Q: The target is a DUF4276 family protein from Cytophagales, with this sequence: MDLHIIPECYIDTKLLKIAVPPKGRYNHQKGCPNVMKLMQEKLRSDFALGIIDKDKVIMKYVEEFNDIIHIPDKLQLLKHPHRHHYLIFICPAPEKWMIATAEDAGLSLTDFGLPHDFDKLSKITKTSKSENDDPYSANFQQLFKEIKRKESPYWMIFSFWIAYLKANPYTADIGWLIQETERLVGNS

The starting minibinder is: MKEPLEKMSLRELLRLLREYNDKLDAAQDAVKSGAMTQEEYDATGYEEVDEMILEAIGDFHKR

Predicted structure:
Amino acid sequence: MDLHIIPECYIDTKLLKIAVPPKGRYNHQKGCPNVMKLMQEKLRSDFALGIIDKDKVIMKYVEEFNDIIHIPDKLQLLKHPHRHHYLIFICPAPEKWMIATAEDAGLSLTDFGLPHDFDKLSKITKTSKSENDDPYSANFQQLFKEIKRKESPYWMIFSFWIAYLKANPYTADIGWLIQETERLVGNS
Amino acid sequence: MKEPLEKMSLRELLRLLREYNDKLDAAQDAVKSGAMTQEEYDATGYEEVDEMILEAIGDFHKR
């Protein structure tokens, strides 16, 4: 059970599962405040990795984290200086991230039965709370699989951060992680 | 498979992880649909290979 890895919303949970399959399940919490509370209280002394949408909530605990890798308008990785806690931000919002990464791969969300428009897409994603309640679940699955097949560098980096931190929960080499992320961004 | 993983670049390991995640996803769908039994799924070895790849990625900085 990968209960130390805590996506904030249903869409983040789906993205995470496709990037790195969990042992059992990930610990999806409903909203950023619940993710932060779980990390601060129940996982205080443990490894924890929160997957957070950047766009909406100012939270006091987040202010304790240091930004260690920032890929503008795509991804951020943050580390707590005194705990074994990490955050990944999907930037600037999951809906904008989906549109941008699809465009980078030469795709339109309309090819997958989804609106290629932030406001319309946001309405769909905000009403979807679980896979069982989401009439668009298959559409998102097809979109994410095709972005993955096109080998988006941001998909590769997201998978790398999850896989590496999961394997090194208390022993991560942060300097190496930064350096290797820069190499993967495609600079050779 | 273990020995080749130690010689792969990080990009190659991440690509291989993608390939095996796709195999896992397809096998899980087959179990849900009834096209594959749980015993057949376990016999694929896909979970074990995926764990080996994840371990190789996690250990990469030690090379």

A: All structures and effects on binding described here come from computed models of the complex, not from measurements.

Q: Binder L10, in helix 1, rests against target F160 and E180. What does L10->F do?

A: It is predicted to weaken binding severely, and the variant has no reliable placement on the target. The rigid aromatic ring may be too bulky for the space leucine occupies.

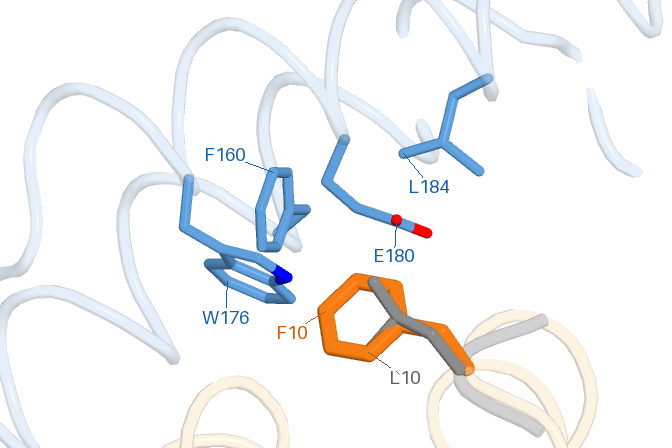
L10->F near target F160, W176, E180 and L184, with the old side chain in gray, the new one in orange and target residues in blue. In every panel, a dashed line is a polar contact in that particular model; only those that persist from model to model count as bonds in the text.

Q: How about N21->I + H61->S? In helix 1, N21 hydrogen-bonds to the backbone of target A19 and touches P21. In helix 3, H61 hydrogen-bonds to target Y164 and lies against it, D173 and W176.

A: This variant greatly underperforms the starting sequence in silico. No trustworthy complex emerges, and this comparison cannot divide the blame between the mutations.

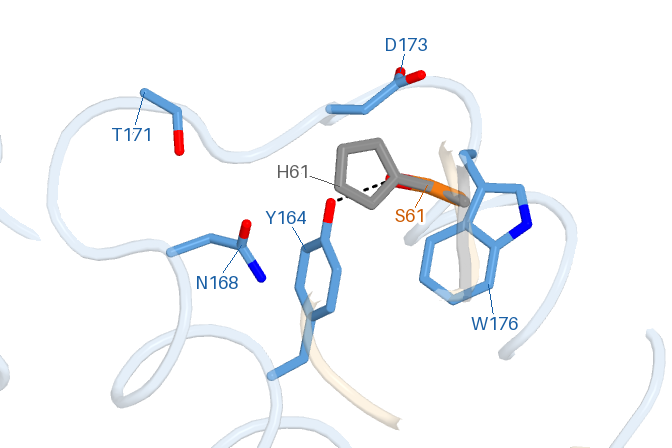
The H61->S mutation of the pair, with target Y164, N168, D173 and W176.

Q: And N21->A alone, giving up that hydrogen bond to target A19?

A: It outperforms the starting design in silico and becomes the parent sequence. Alanine keeps the contact with target P21. It favors helices and has no polar side chain to bury, which may more than repay the lost bond.

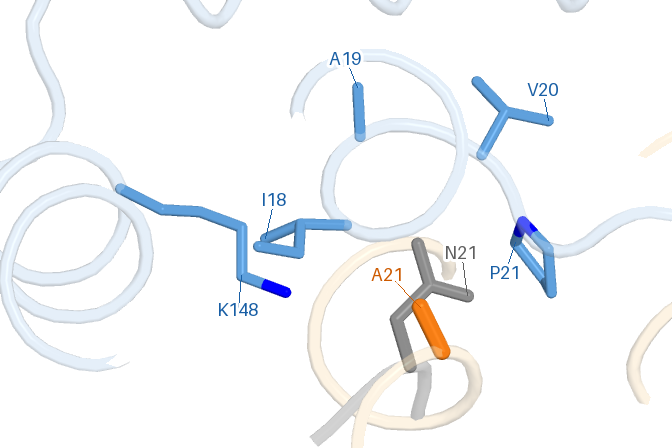
N21->A beside target I18, A19, V20 and P21.

Q: Returning to binder L10, against target F160 and E180, what comes of L10->I?

A: Predicted binding is essentially unchanged, so leucine stays. Isoleucine keeps those partners and adds target W176 and L184, while binder L14 reaches target S159 and binder I57 reaches target Y164. The site seems to accept either aliphatic shape, but the added contacts bring no clear benefit.

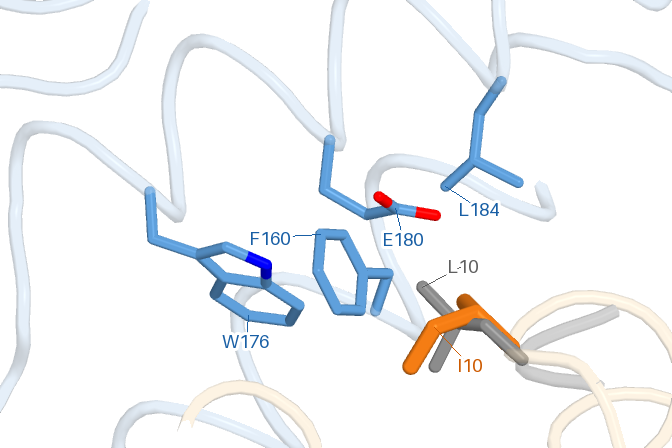
L10->I among target F160, W176, E180 and L184.

Q: R18, in helix 1, lies along target K148, hydrogen-bonds to its backbone and forms a salt bridge with E151. Does R18->K matter?

A: The variant is about level with the parent sequence in silico and is not kept. Lysine makes the same interactions, probably because it too offers a long chain with a positive tip.

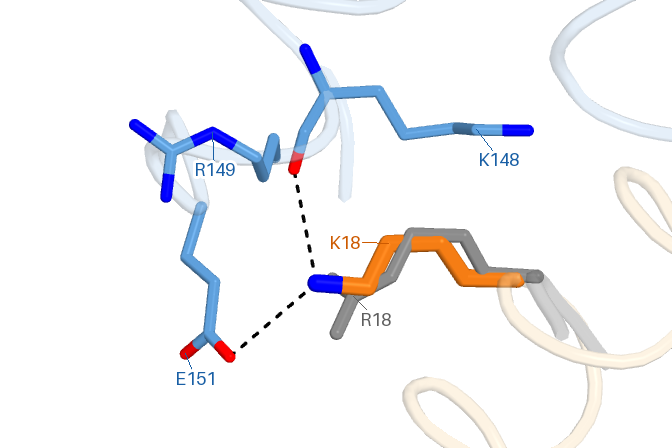
R18->K with target K148, R149 and E151.

Q: The backbone of binder G58, in helix 3, hydrogen-bonds to target N168. What happens with G58->A?

A: The mutation is predicted to weaken binding sharply, leaving no dependable bound arrangement. The helix may come so close to the target here that even a methyl group interferes.

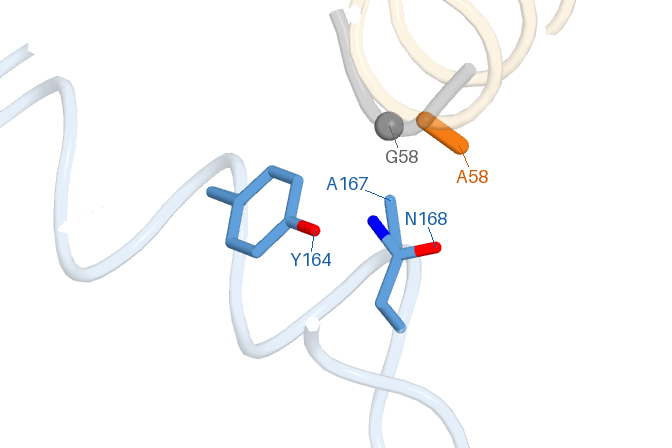
G58->A facing target Y164, A167 and N168.

Q: What if G58->I puts a larger hydrophobic group at that backbone contact with target N168?

A: It also underperforms badly in silico. The binder's position is uncertain, but a branched side chain plausibly holds the backbone away from its partner.

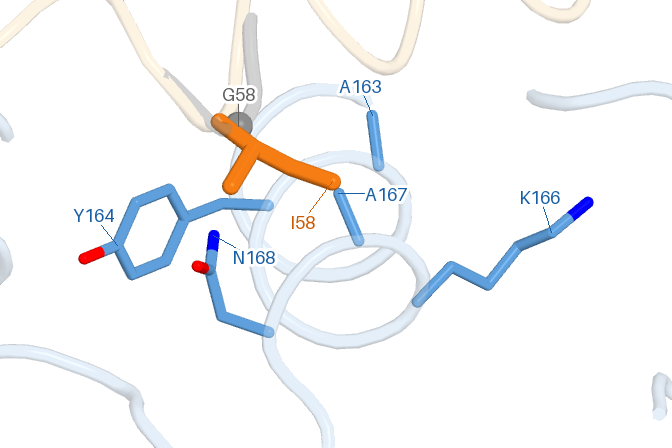
G58->I overlaid on the parent's pose, near target A163, Y164, A167 and N168.

Q: In helix 1, L14 sits against target M156 and F160, and R15 forms a salt bridge with target E151. How does L14->I + R15->I fare?

A: The pair is predicted to weaken binding greatly, and no convincing complex forms. Losing the charge could matter, as could placing adjacent beta-branched residues in a helix, but their effects are not separated here.

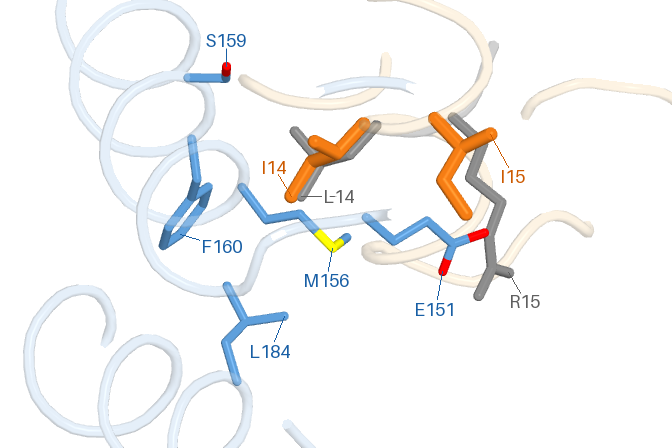
L14->I + R15->I with target E151, M156, S159 and F160.

Q: What about an aromatic ring, G58->F, where the binder backbone meets target N168?

A: In silico it underperforms the parent sequence by a wide margin, with no settled docking. There is probably no room for a ring.

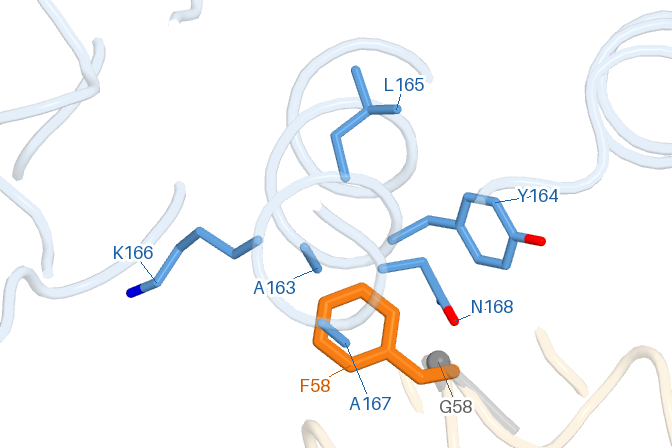
G58->F superimposed on the parent's pose, beside target A163, Y164, A167 and N168.

Q: And G58->L, at the same hydrogen bond to target N168?

A: Again the mutation is expected to weaken binding drastically, and the binder cannot be placed reliably. Leucine and alanine both suit helices, so crowding explains the results at this position better than helix preference does.

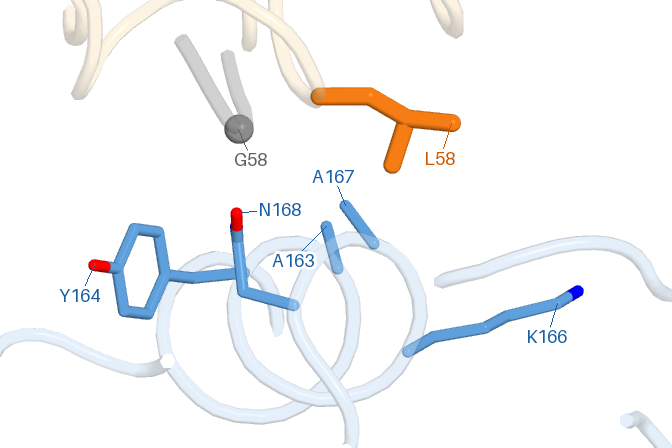
G58->L near target A163, Y164, A167 and N168.

Q: What does L14->V do by itself, where leucine meets target M156 and F160?

A: It heavily underperforms in silico and yields no credible bound structure. Valine is shorter and branches next to the backbone, so it may fit this hydrophobic patch poorly. Isoleucine shares that branching, which might have contributed to the earlier paired result.

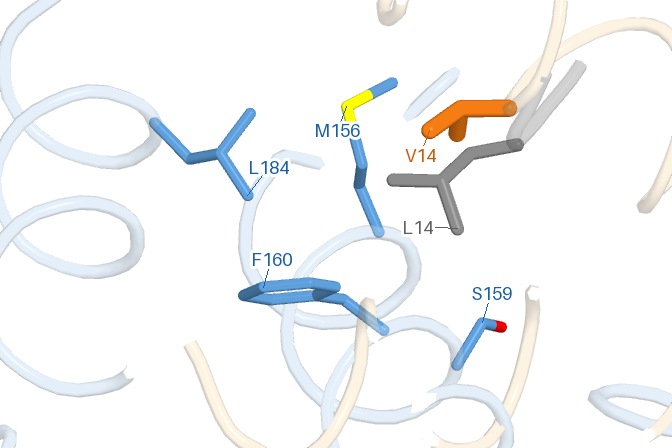
L14->V laid over the parent's pose, with target M156, S159, F160 and L184.

Q: Binder H61 hydrogen-bonds to target Y164 and also touches D173 and W176. What is the effect of H61->S alone?

A: It is predicted to weaken binding, so histidine stays. Serine still bonds to target Y164 and touches W176, and binder I57 gains contact with Y164, but the contact with target D173 goes. The histidine ring apparently supplies packing that a hydroxyl cannot. The loss is milder than with N21->I + H61->S, hinting that N21->I did harm, although the parent sequences differ.

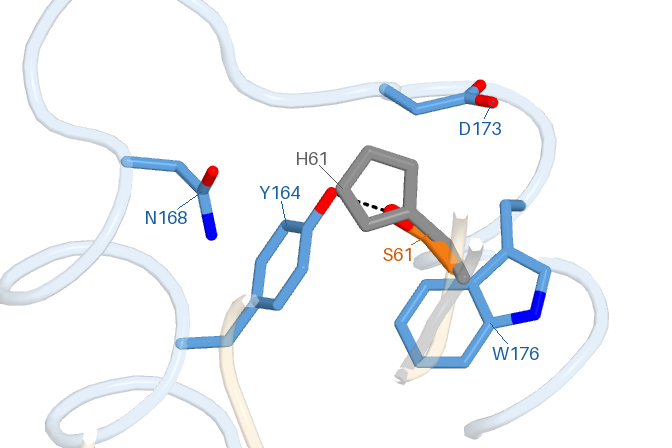
H61->S with target Y164, N168, D173 and W176.

Q: D25, in helix 1, makes a salt bridge with target K145. How does D25->F compare?

A: This mutation is predicted to strengthen binding and joins N21->A in the parent sequence. The ring lies against target K17, I18 and Q141, and binder L10 picks up target W176. Covering nonpolar surface is probably worth more than a salt bridge that competes with water.

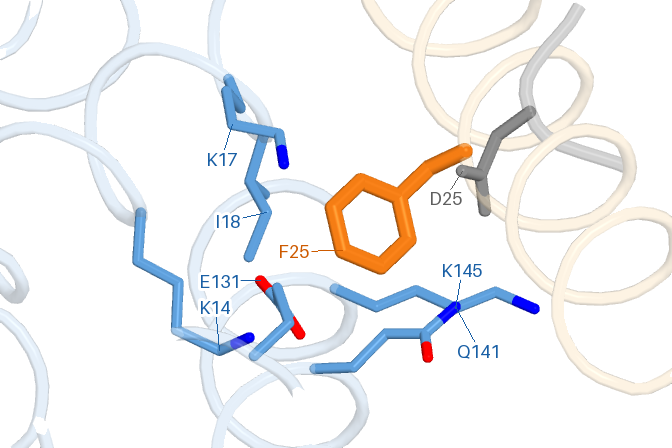
D25->F near target K17, I18, Q141 and K145.

Q: Consider R18->Y + F60->L. Binder R18 now touches target K148 and R149, bonding to the K148 backbone and pairing with E151. F60, in helix 3, leans on target W176.

A: The variant outperforms the parent sequence in silico, and both mutations carry forward. Binder Y18 fits against target K148, M156 and S159, and hydrogen-bonds to S159 and the backbones of W155 and M156. Binder L60 retains the contact with target W176. Elsewhere, binder L10 trades target W176 and E180 for L184, and binder L14 gains target S159. Tyrosine's mix of packing and hydrogen bonding is a plausible cause, but neither mutation is tested alone.

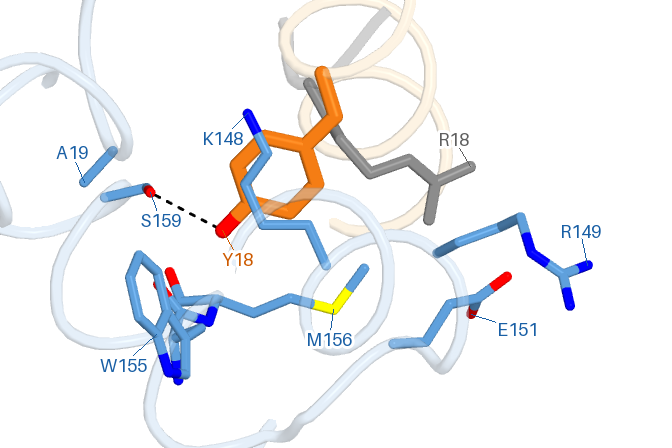
The R18->Y mutation of the pair, with target K148, E151, W155, M156 and S159.

Q: Binder L14 now contacts target M156, S159, F160 and L184. What follows from L14->G?

A: It is predicted to weaken binding very substantially. Glycine loses those contacts and only grazes target K148. Removing the side chain likely leaves the hydrophobic patch uncovered and loosens the helix.

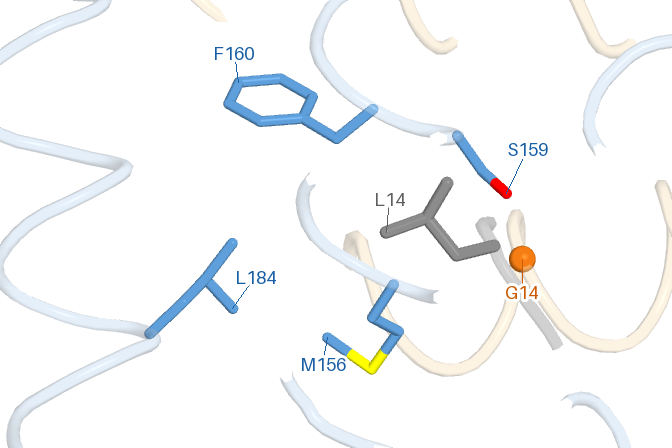
L14->G opposite target M156, S159, F160 and L184.

Q: What about H61->L, replacing the histidine that bonds to target Y164 and sits against D173 and W176?

A: Leucine underperforms severely in silico, with no well-defined binding mode. Unlike histidine or serine, its side chain cannot hydrogen-bond, which suggests that this site needs a polar group as well as bulk.

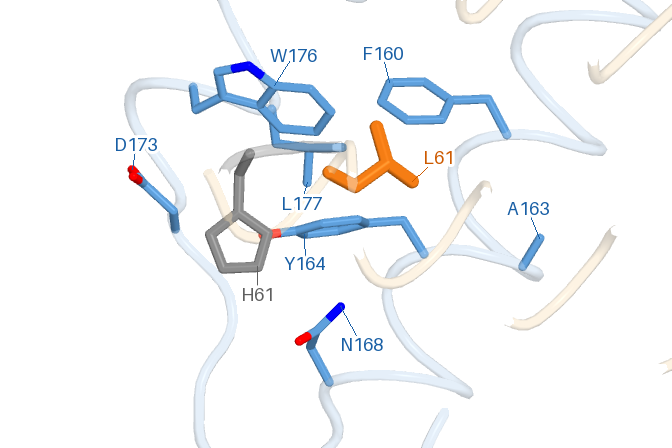
H61->L mapped onto the parent's pose, among target Y164, N168, D173 and W176.

Q: D50, in helix 3, only brushes target P21. What does D50->I do?

A: It outperforms the parent sequence in silico and is kept. Isoleucine settles against target P21, while binder L54 shifts from target A163 to V20. A hydrocarbon side chain presumably suits the proline ring better than a carboxylate does.

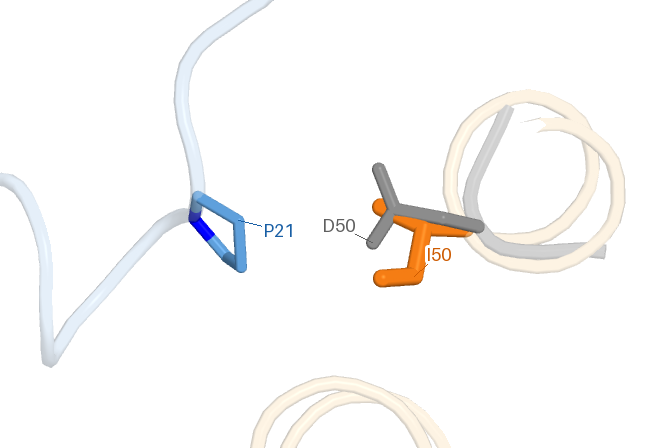
D50->I next to target P21.

Q: Which sequence ranks highest overall?

A: The one carrying N21->A + D25->F + R18->Y + F60->L + D50->I, which far outperforms the start in silico and has a confidently predicted interface: MKEPLEKMSLRELLRLLYEYADKLFAAQDAVKSGAMTQEEYDATGYEEVIEMILEAIGDLHKR

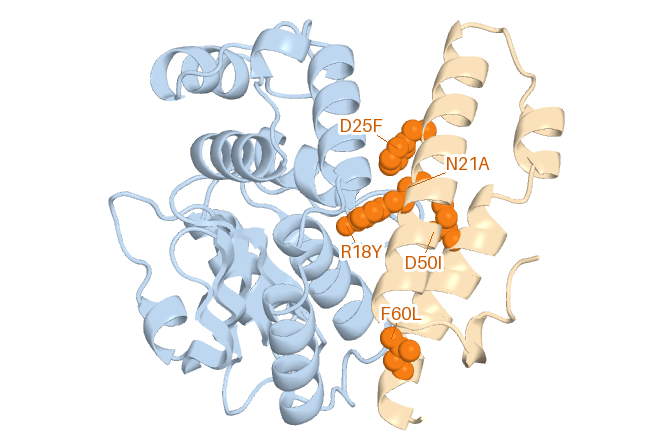
The whole final complex, with the target in pale blue, the binder in pale orange and side chains that differ from the start as orange spheres.

Q: What does this target want from a binder?

A: The predictions favor nonpolar packing from helices 1 and 3, supported by well-placed hydrogen bonds. Against target M156, F160 and L184, they favor leucine at binder position 14 and leucine or isoleucine at 10. Around target I18 and P21, they prefer a small alanine at binder position 21 and hydrophobic F25 and I50 over aspartates.

Binder Y18, favored together with L60 on target W176, combines ring packing with hydrogen bonds near target M156 and S159. Binder G58 appears to allow a close backbone approach to target N168, and binder H61 offers target Y164 both a ring and a hydrogen bond. Salt bridges remain in the final model, from binder R11 and R15 to target E151 and from binder D22 to target K148, though their individual worth is untested.

On the binder, the predictions argue against adding a side chain at 58, phenylalanine at 10, shortening L14, and replacing H61 with a small or purely nonpolar residue.